The target is a glyoxalase from Flavobacteriales.

Target sequence: MTSKIELRENLNIEISESVTAEELFQNTVLRPVIKLQNDVFMTHFFHYLNNMKINWESFSSEKRNTFIENSFQKDNILKNTYIGMVIGMMDAEELQIYYKENKMFNKRIINMITERLKSQIVK

Starting minibinder: SDQDIPEMSEAEQREKLRQIQERLREAGPGGLSAAELEVLETQAEQQIEIAALQAPNNGDNEEVENSPAGKAEDDHFDGLFAAHRTIRRWQAQ

Modelled complex:
Amino acid sequence: MTSKIELRENLNIEISESVTAEELFQNTVLRPVIKLQNDVFMTHFFHYLNNMKINWESFSSEKRNTFIENSFQKDNILKNTYIGMVIGMMDAEELQIYYKENKMFNKRIINMITERLKSQIVK
Amino acid sequence: SDQDIPEMSEAEQREKLRQIQERLREAGPGGLSAAELEVLETQAEQQIEIAALQAPNNGDNEEVENSPAGKAEDDHFDGLFAAHRTIRRWQAQ
């Protein structure tokens, strides 16, 4: 059986001796999981747009950027859905680490997802 | 050039939300026809779009987020999302 960790791409991120435990977790767990979940994130966001009846095709790139940024900052259901899609791919040991600083990790997760979506669906 | 939803002032946005909330409160569950619910749904969705396009992007600035203006903005979004959920829930009944 393939473990959750085996599904992740090795990103080869250099880890300096001075990184914090939080930076280590971000680079070794959050970034790989967010990359793994990319197709799920894209599928859900287009469902979200359809559910809100957003005429995405008529938006300029600037409006698309603004809408993504503000939706992820202001819609708590959207945020918690995406956070769940990330933490659900962690193993139990990783999840314990996440809960030690989950408010801070949630902000990082949402920022990384927001930037990832902007890079793919604004064009 | 104005093929998207027009800009609205903060005051206009709050008044529209208040009108939607008042209509829901006055009618209660089962008090609106399917057609009336569809109109309110469209209004709520348009107001969510307007708010999301016009809100200032403060990033992670906690000082601005915790200000009276930032809290009022959060309350506005919360109201819009709650109204939208209520309308959709009544439609499903």
């Amino acid at each position: 059986m393939t473990s959750k960790i085996e599904l992740r791409e090795n990103l080869n991120i250099e880890i300096s001796e001075s990184v914090t435990a939080e930076e280590l977790f971000q680079n070794t767990v959050l970034r790989p999981v967010i990359k793994l979940q990319n197709d799920v994130f894209m599928t859900h966001f287009f469902h979200y747009l359809n559910n809100m009846k957003i005429n995405w095709e008529s938006f300029s790139s600037e409006k698309r950027n603004t809408f993504i940024e503000n939706s992820f900052q202001k819609d708590n259901i959207l945020k918690n859905t995406y956070i769940g899609m990330v933490i659900g791919m962690m193993d139990a040991e990783e999840l314990q680490i996440y809960y030690k600083e989950n408010k801070m990790f949630n902000k990082r997760i949402i920022n990384m997802i927001t930037e990832r979506l902007k890079s793919q669906i604004v064009k | 050039s104005d093929q998207d939803i027009p800009e609205m002032s903060e005051a206009e946005q709050r008044e529209k939300l208040r009108q939607i909330q008042e209509r829901l409160r006055e009618a209660g569950p089962g008090g609106l026809s399917a057609a009336e619910l569809e109109v309110l749904e469209t209004q709520a969705e348009q107001q969510i779009e307007i708010a999301a396009l016009q809100a200032p992007n403060n990033g992670d600035n906690e000082e601005v987020e915790n200000s009276p203006a930032g809290k009022a903005e959060d309350d506005h979004f919360d109201g819009l999302f709650a109204a939208h959920r209520t309308i959709r829930r009544w439609q499903a009944q």

All structures and outcomes here come from computational prediction, and none has been measured in an experiment.

Problem: The first round changes binder Asp60 to Ala, Phe77 to Trp and Phe81 to Ser. Loop residue Asp60 hydrogen-bonds to target Asn111, while on helix 4, Phe77 rests against target Lys74 and Phe81 against target Met52 and Asp75. How do these mutations alter recognition of the target?

Solution: Predicted recognition worsens, so the starting sequence remains the working design. The variant cannot be placed reliably, which leaves its contacts unknown and no single mutation to blame.

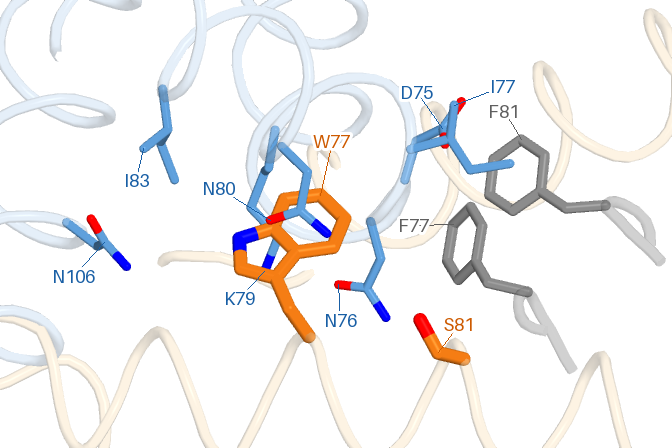
Binder Phe77 to Trp and Phe81 to Ser, overlaid on the earlier pose near target Asp75 and Ile77, with old side chains gray, new ones orange and target residues blue. In every panel, a dashed line is a polar contact in that particular model; only those that persist from model to model count as bonds in the text.

Problem: Binder Glu45, on helix 2, lies against target Met52 and Lys53 and forms a salt bridge with the lysine. Should Glu45 to Ser be a priority when choosing binders to make?

Solution: Yes, predicted binding rises sharply, and Ser45 enters the working design. The serine hydrogen-bonds to the backbone of target Met52, and binder Glu41 settles against target Lys53. A small side chain probably lets the helix sit closer, outweighing the lost salt bridge.

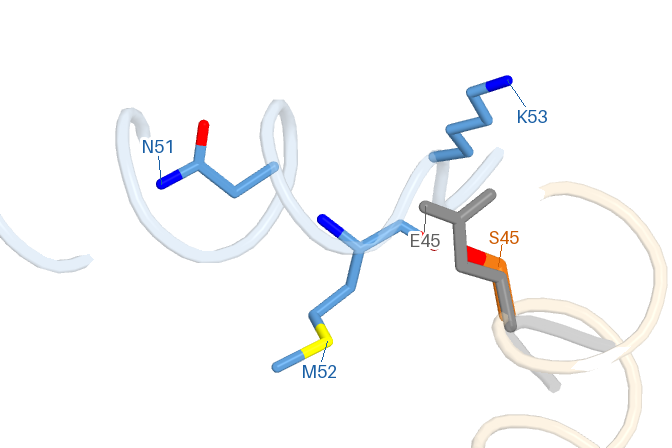
Binder Glu45 to Ser, beside target Asn51, Met52 and Lys53.

Problem: In the binder's N-terminal loop, Asp2 touches target Ser60 and Lys63. What would you expect Asp2 to Val to do to binding strength?

Solution: Probably nothing, as the prediction hardly moves, and Asp2 stays. Valine only grazes target Lys63, and new contacts from binder Asp60 and His84 bring no net benefit.

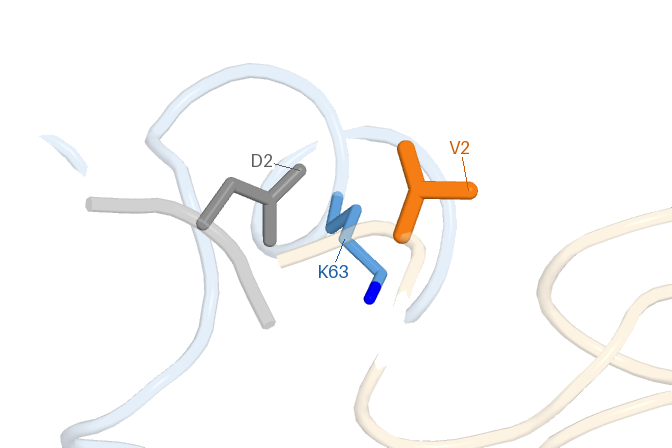
Binder Asp2 to Val near target Lys63, with the old binder overlaid on the new pose.

Problem: Binder Glu49, on helix 2, leans on target Ile54 and Phe59. Is the Glu49 to Ala variant a stronger or weaker binder than the working design?

Solution: A stronger one in the prediction, so Ala49 is kept. It just brushes target Ile54 and Phe67, while binder Gln3 gains contacts with target Ser58 and Phe59, and binder Ser45 with target Lys53. Removing a charge from this hydrophobic patch is the likely benefit.

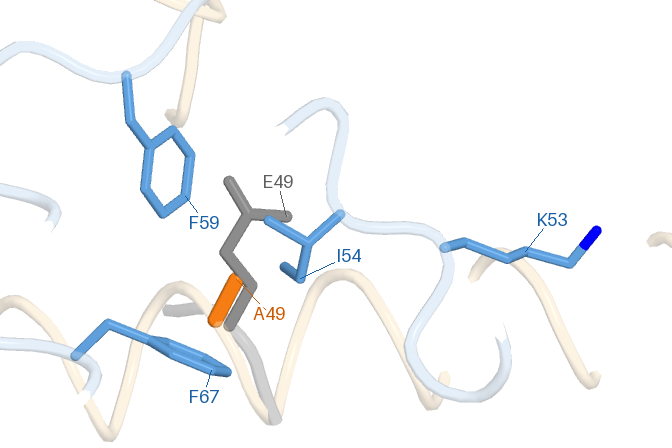
Binder Glu49 to Ala, with target Ile54, Phe59 and Phe67.

Problem: Binder Ala52, also on helix 2, touches target Phe67, and its backbone hydrogen-bonds to target Asn70. Does Ala52 to Leu gain or lose affinity?

Solution: It gains predicted affinity and joins the working design. Leucine keeps the backbone bond and spreads across target Phe67, Asn70, Ser71 and Lys74. It seems to fill space that alanine leaves empty, enough to offset the contacts that binder Gln3 loses.

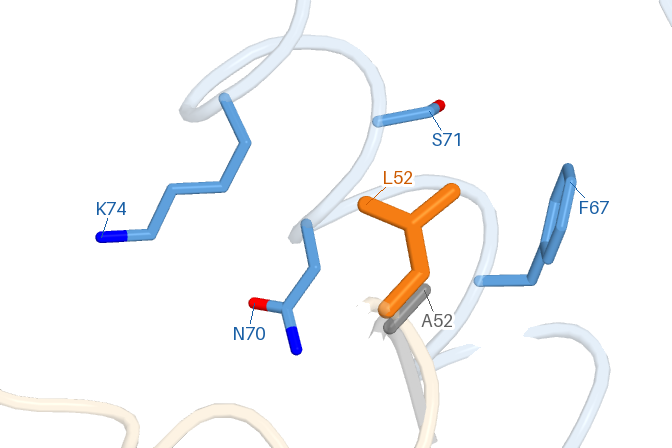
Binder Ala52 to Leu, among target Phe67, Asn70, Ser71 and Lys74.

Problem: On helix 4, binder Phe77 lies against target Lys74. How does Phe77 to Gln alter recognition?

Solution: Modelled recognition worsens, and Phe77 stays. Glutamine still touches target Lys74, but the salt bridge from binder Glu73 to that lysine disappears. The aromatic ring may hold the lysine's flexible chain in position for pairing.

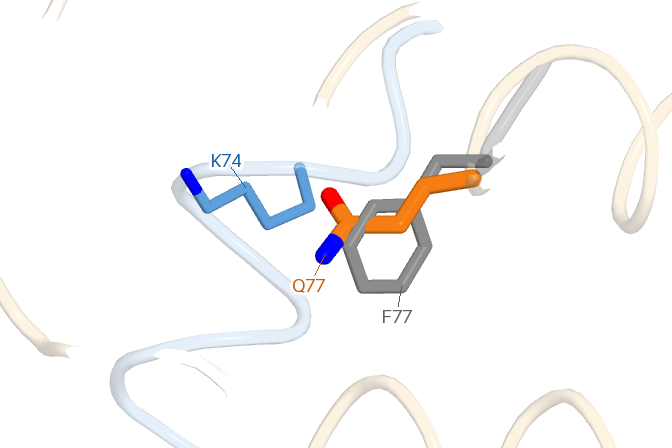
Binder Phe77 to Gln, next to target Lys74.

Problem: Binder Glu41, on helix 2, rests against target Lys53 and pairs with its charge. Does Glu41 to Tyr deserve priority?

Solution: Not particularly, since predicted binding is about the same, and Glu41 remains. Tyrosine keeps touching target Lys53 and hydrogen-bonds to the backbone of target Asn51. The salt bridge goes, as does binder Arg88's bond to that asparagine, so gains and losses plausibly cancel.

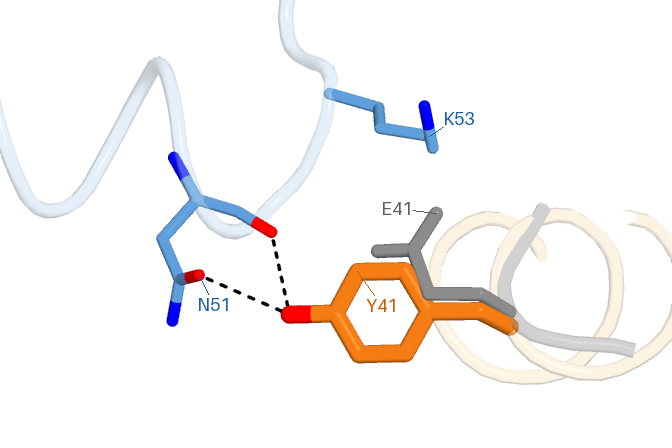
Binder Glu41 to Tyr, with target Asn51 and Lys53.

Problem: On helix 2, binder Leu53 nestles among target Phe59, Lys63, Thr66 and Phe67. On helix 4, binder Glu73 pairs with target Lys74, and binder Arg88 hydrogen-bonds to target Asn51. What should Leu53 to Met, Glu73 to Arg and Arg88 to Ile together do to binding?

Solution: They are predicted to weaken it greatly, and none is kept. Methionine misses target Phe59, and the other two new residues make no lasting contact. Arginine may also be repelled by target Lys74, though this round cannot separate the causes.

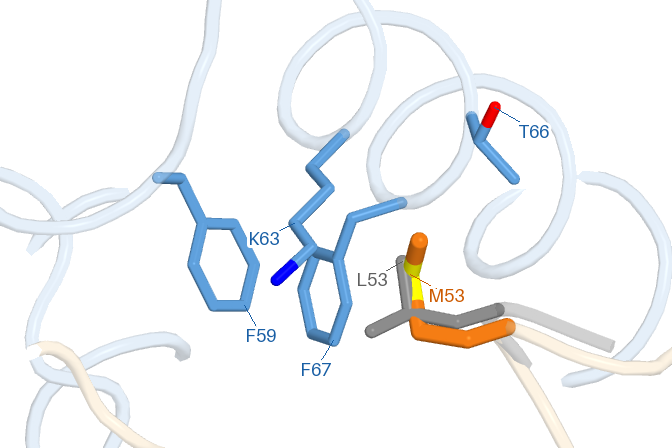
Binder Leu53 to Met, among target Phe59, Lys63, Thr66 and Phe67.

Problem: Binder Asp4, in the N-terminal loop, has no stable target contact in the working design. Does Asp4 to Glu make a stronger binder or a weaker one?

Solution: Neither, as computed binding is about equal, so Asp4 stays. The longer acid skims target Lys63. Binder Gln3 gains contacts while binder Leu53 loses target Phe59, a rearrangement with no apparent payoff.

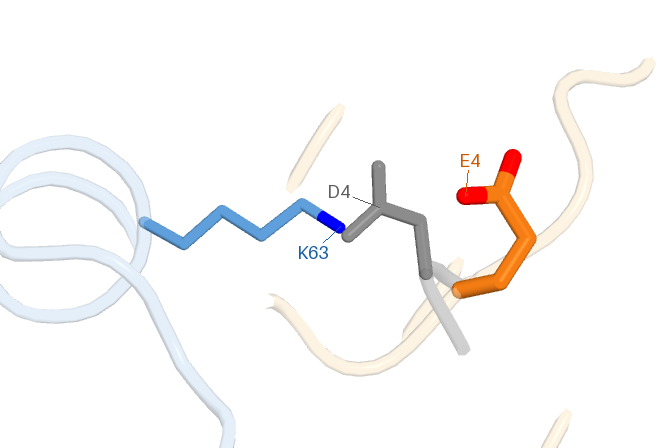
Binder Asp4 to Glu, near target Lys63.

Problem: Binder Ser45 sits against target Met52 and Lys53. Does Ser45 to Trp gain or lose affinity relative to the working design?

Solution: It loses a great deal of predicted affinity and is set aside. Tryptophan reaches target Tyr48, Asn51 and Met52, but binder Glu38 and Glu41 both lose their salt bridges to target Lys53. The large ring probably wedges this stretch of helix 2 away from the lysine.

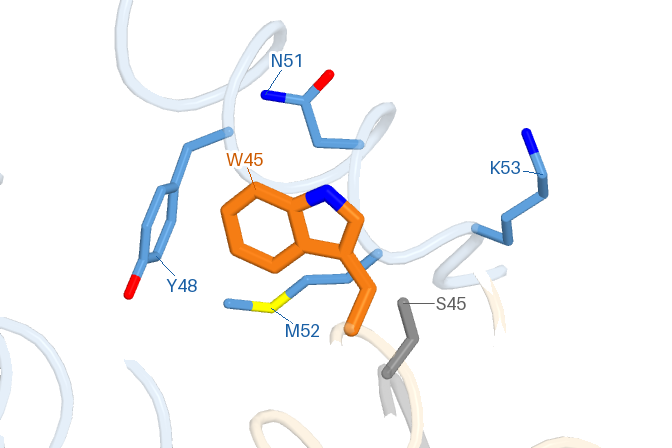
Binder Ser45 to Trp, with target Tyr48, Asn51, Met52 and Lys53.

Problem: At the same spot beside target Met52 and Lys53, how does binder Ser45 to Phe alter recognition?

Solution: Predicted recognition becomes far worse, and serine stays. The ring meets target Asn51 and Met52, while binder Phe81 and His84 lose that methionine and binder Glu41 no longer lies against target Lys53. Bulk here appears to disturb both contacting helices.

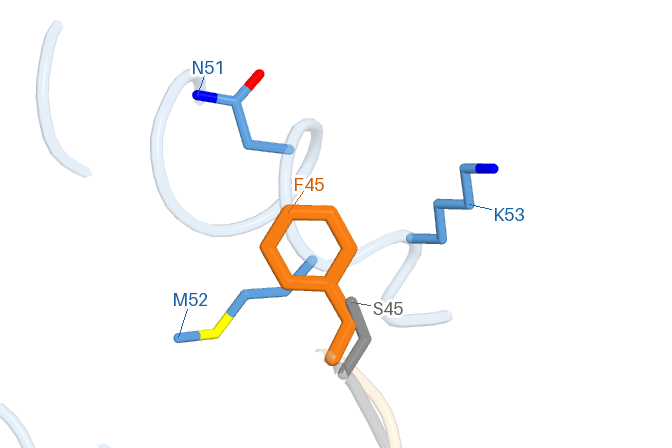
Binder Ser45 to Phe, beside target Asn51, Met52 and Lys53.

Problem: Binder Ser45 to Ile offers target Met52 and Lys53 a branched aliphatic neighbour in place of serine. Should it be prioritized?

Solution: No, predicted binding falls, though less than with the aromatics, and Ser45 is retained. Isoleucine touches both target residues, but binder Glu38, Glu41 and Phe81 each lose an interaction. Taken with glutamate and the rings, this suggests a tight site suited to a small side chain.

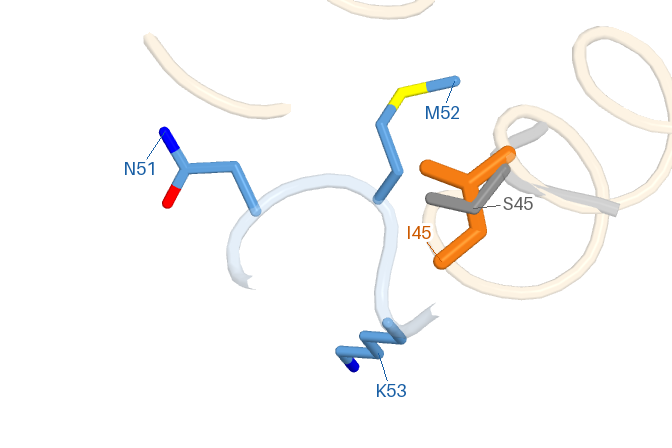
Binder Ser45 to Ile, with target Asn51, Met52 and Lys53.

Problem: This round changes binder Asp2 to Pro, Glu41 to His and Asp74 to Gln. Asp2 now has no settled partner, Glu41 forms a salt bridge with target Lys53, and Asp74, on helix 4, forms one with target Lys74. What would you expect for binding strength?

Solution: Binding is predicted to strengthen, and all three mutations are carried forward. The Pro2 backbone hydrogen-bonds to target Lys63. His41 lies against target Lys53 and bonds to the backbone of target Asn51, while Gln74 bonds to the backbone of target Lys74. These bonds may be worth more than exposed charge pairs, but no one mutation can take the credit.

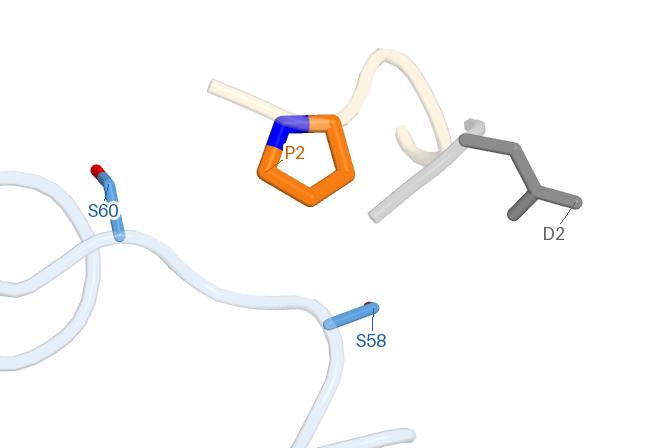
Binder Asp2 to Pro near target Ser58 and Ser60, with the old binder overlaid on the new pose.

Problem: Binder Phe81, on helix 4, contacts target Met52, Lys74 and Asp75. Which better describes the Phe81 to Trp variant, stronger or weaker?

Solution: Weaker, by prediction, so Phe81 stays. Tryptophan retains only target Asp75, and binder Leu52, Leu53 and His84 lose contacts too. The bigger ring likely fits poorly and shifts its surroundings.

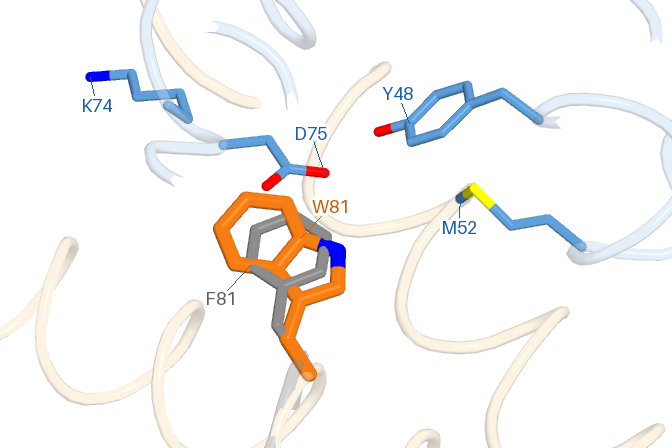
Binder Phe81 to Trp, among target Tyr48, Met52, Lys74 and Asp75.

Problem: Binder His41 and its helix 2 neighbour Thr42 touch target Lys53, with the histidine also bonding to target Asn51. Binder Arg85, on helix 4, rests on target Ile77. Do His41 to Ala, Thr42 to Leu and Arg85 to Ile together gain or lose affinity?

Solution: Predicted affinity drops steeply, and the working design is unchanged. Leu42 and Ile85 keep the same partners, but Ala41 loses hold of the target, and binder Ser45 slips off target Lys53. The missing histidine is a plausible cause, although it is not tested alone.

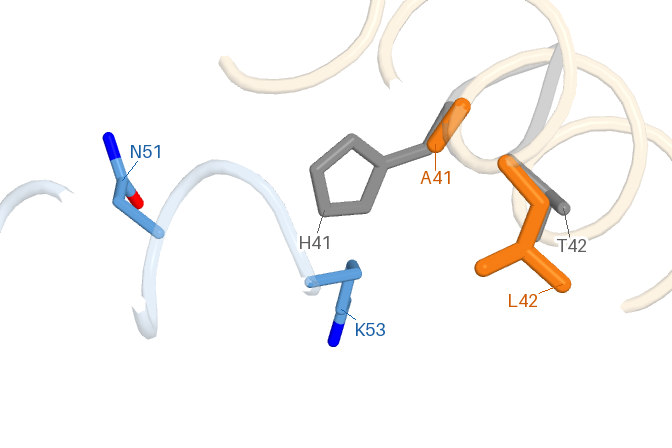
Binder His41 to Ala and Thr42 to Leu, with target Asn51 and Lys53.

Problem: Ser1, at the binder's tip, makes no consistent contact with the target. How does Ser1 to Gln alter recognition?

Solution: Computed recognition is essentially unchanged, and Ser1 stays. The Gln1 backbone bonds to target Asn55, and binder Gln3 picks up target Lys53 and Ile54. Contacts from a presumably mobile tail may simply count for little.

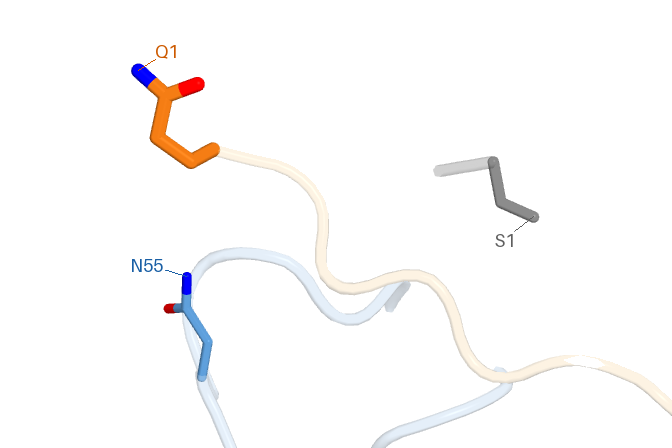
Binder Ser1 to Gln near target Asn55, with the old binder overlaid on the new pose.

Problem: Binder His41 engages target Asn51 and Lys53, binder Gly59 grazes target Gln73 from a loop, and binder Phe77 covers target Lys74. Is combining His41 to Phe, Gly59 to Pro and Phe77 to Asp worth prioritizing?

Solution: No, predicted binding falls, and the combination is dropped. Phe41 still meets target Lys53, but its ring cannot hydrogen-bond. Pro59 finds no regular partner, Asp77 scarcely reaches target Lys74, and binder Ala55 loses its backbone bond to target Asn70. Any of these could contribute.

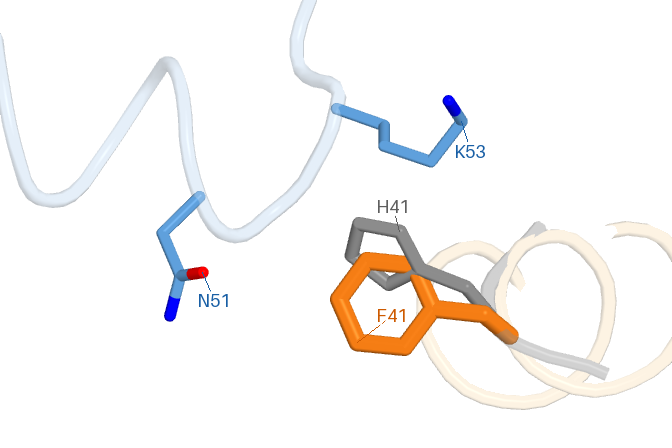
Binder His41 to Phe, beside target Asn51 and Lys53.

Problem: Along the binder's helix 2, Glu38 pairs with target Lys53, Ile48 touches target Met52, and Leu53 sits among target Phe59, Lys63, Thr66 and Phe67. What would Glu38 to Lys, Ile48 to Thr and Leu53 to Lys do to binding?

Solution: The prediction is a severe weakening, so none is adopted. The modelled complex is too uncertain for contacts to explain the result. On chemistry alone, lysines seem ill suited to sites beside target lysines and aromatic rings.

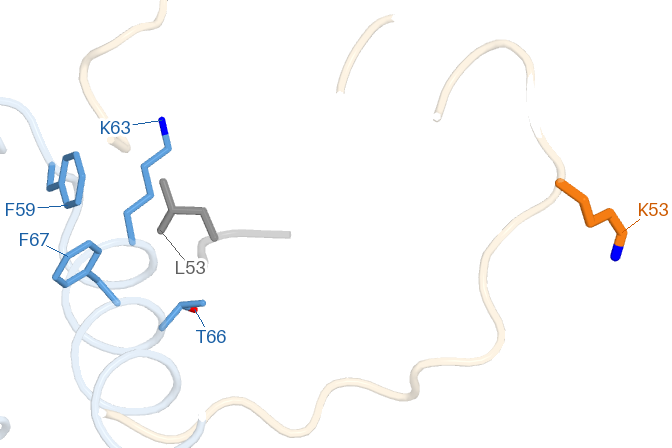
Binder Leu53 to Lys, overlaid on the earlier pose with target Phe59, Lys63, Thr66 and Phe67.

Problem: Binder Glu38 and Glu73 pair with target Lys53 and Lys74 respectively, and binder Leu53 occupies the patch around target Phe59 and Phe67. Do Glu38 to Asp, Leu53 to Tyr and Glu73 to Trp give a stronger or weaker binder?

Solution: A far weaker one in the prediction, and the working design stands. Asp38 preserves its salt bridge, but Trp73 has no lasting contact, and Tyr53 keeps only target Lys63 and Thr66. Losing both target phenylalanines and a charge pair probably matters, in unknown proportions.

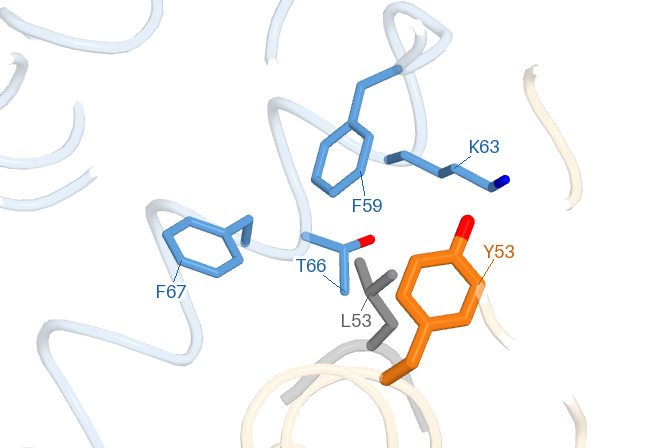
Binder Leu53 to Tyr, among target Phe59, Lys63, Thr66 and Phe67.

The best design overall carries Asp2 to Pro, Glu41 to His, Glu45 to Ser, Glu49 to Ala, Ala52 to Leu and Asp74 to Gln. It ranks far above the start, with a confidently predicted interface.

Final sequence: SPQDIPEMSEAEQREKLRQIQERLREAGPGGLSAAELEVLHTQASQQIAIALLQAPNNGDNEEVENSPAGKAEQDHFDGLFAAHRTIRRWQAQ

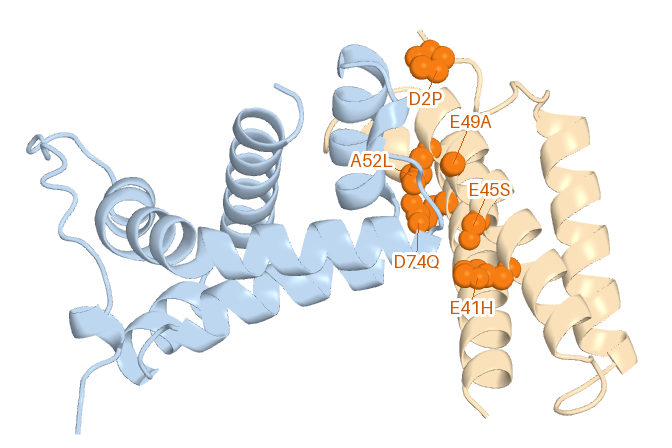
The whole final complex, with the target pale blue, the binder pale orange and side chains that differ from the start as orange spheres.

The predictions favor a binder whose helix 2 closely matches the target's shape. That means a small serine at binder position 45 against target Met52 and Lys53, and alanine rather than glutamate at 49. Leucines at binder positions 52 and 53 cover the surface around target Phe67. On helix 4, they favor phenylalanine at binder positions 77 and 81, both against target Lys74, with the latter also reaching target Met52.

Binder His41 and Gln74 bond to the target's backbone, and binder Glu38 and Glu73 pair with its lysines, though these residues, like Leu53, are tested only in combinations. The changes to avoid in the binder are bulk at 45, a larger ring at 81, a polar replacement at 77 and, more tentatively, positive charges facing the target's lysines. Single mutations in the binder's N-terminal tail make little predicted difference.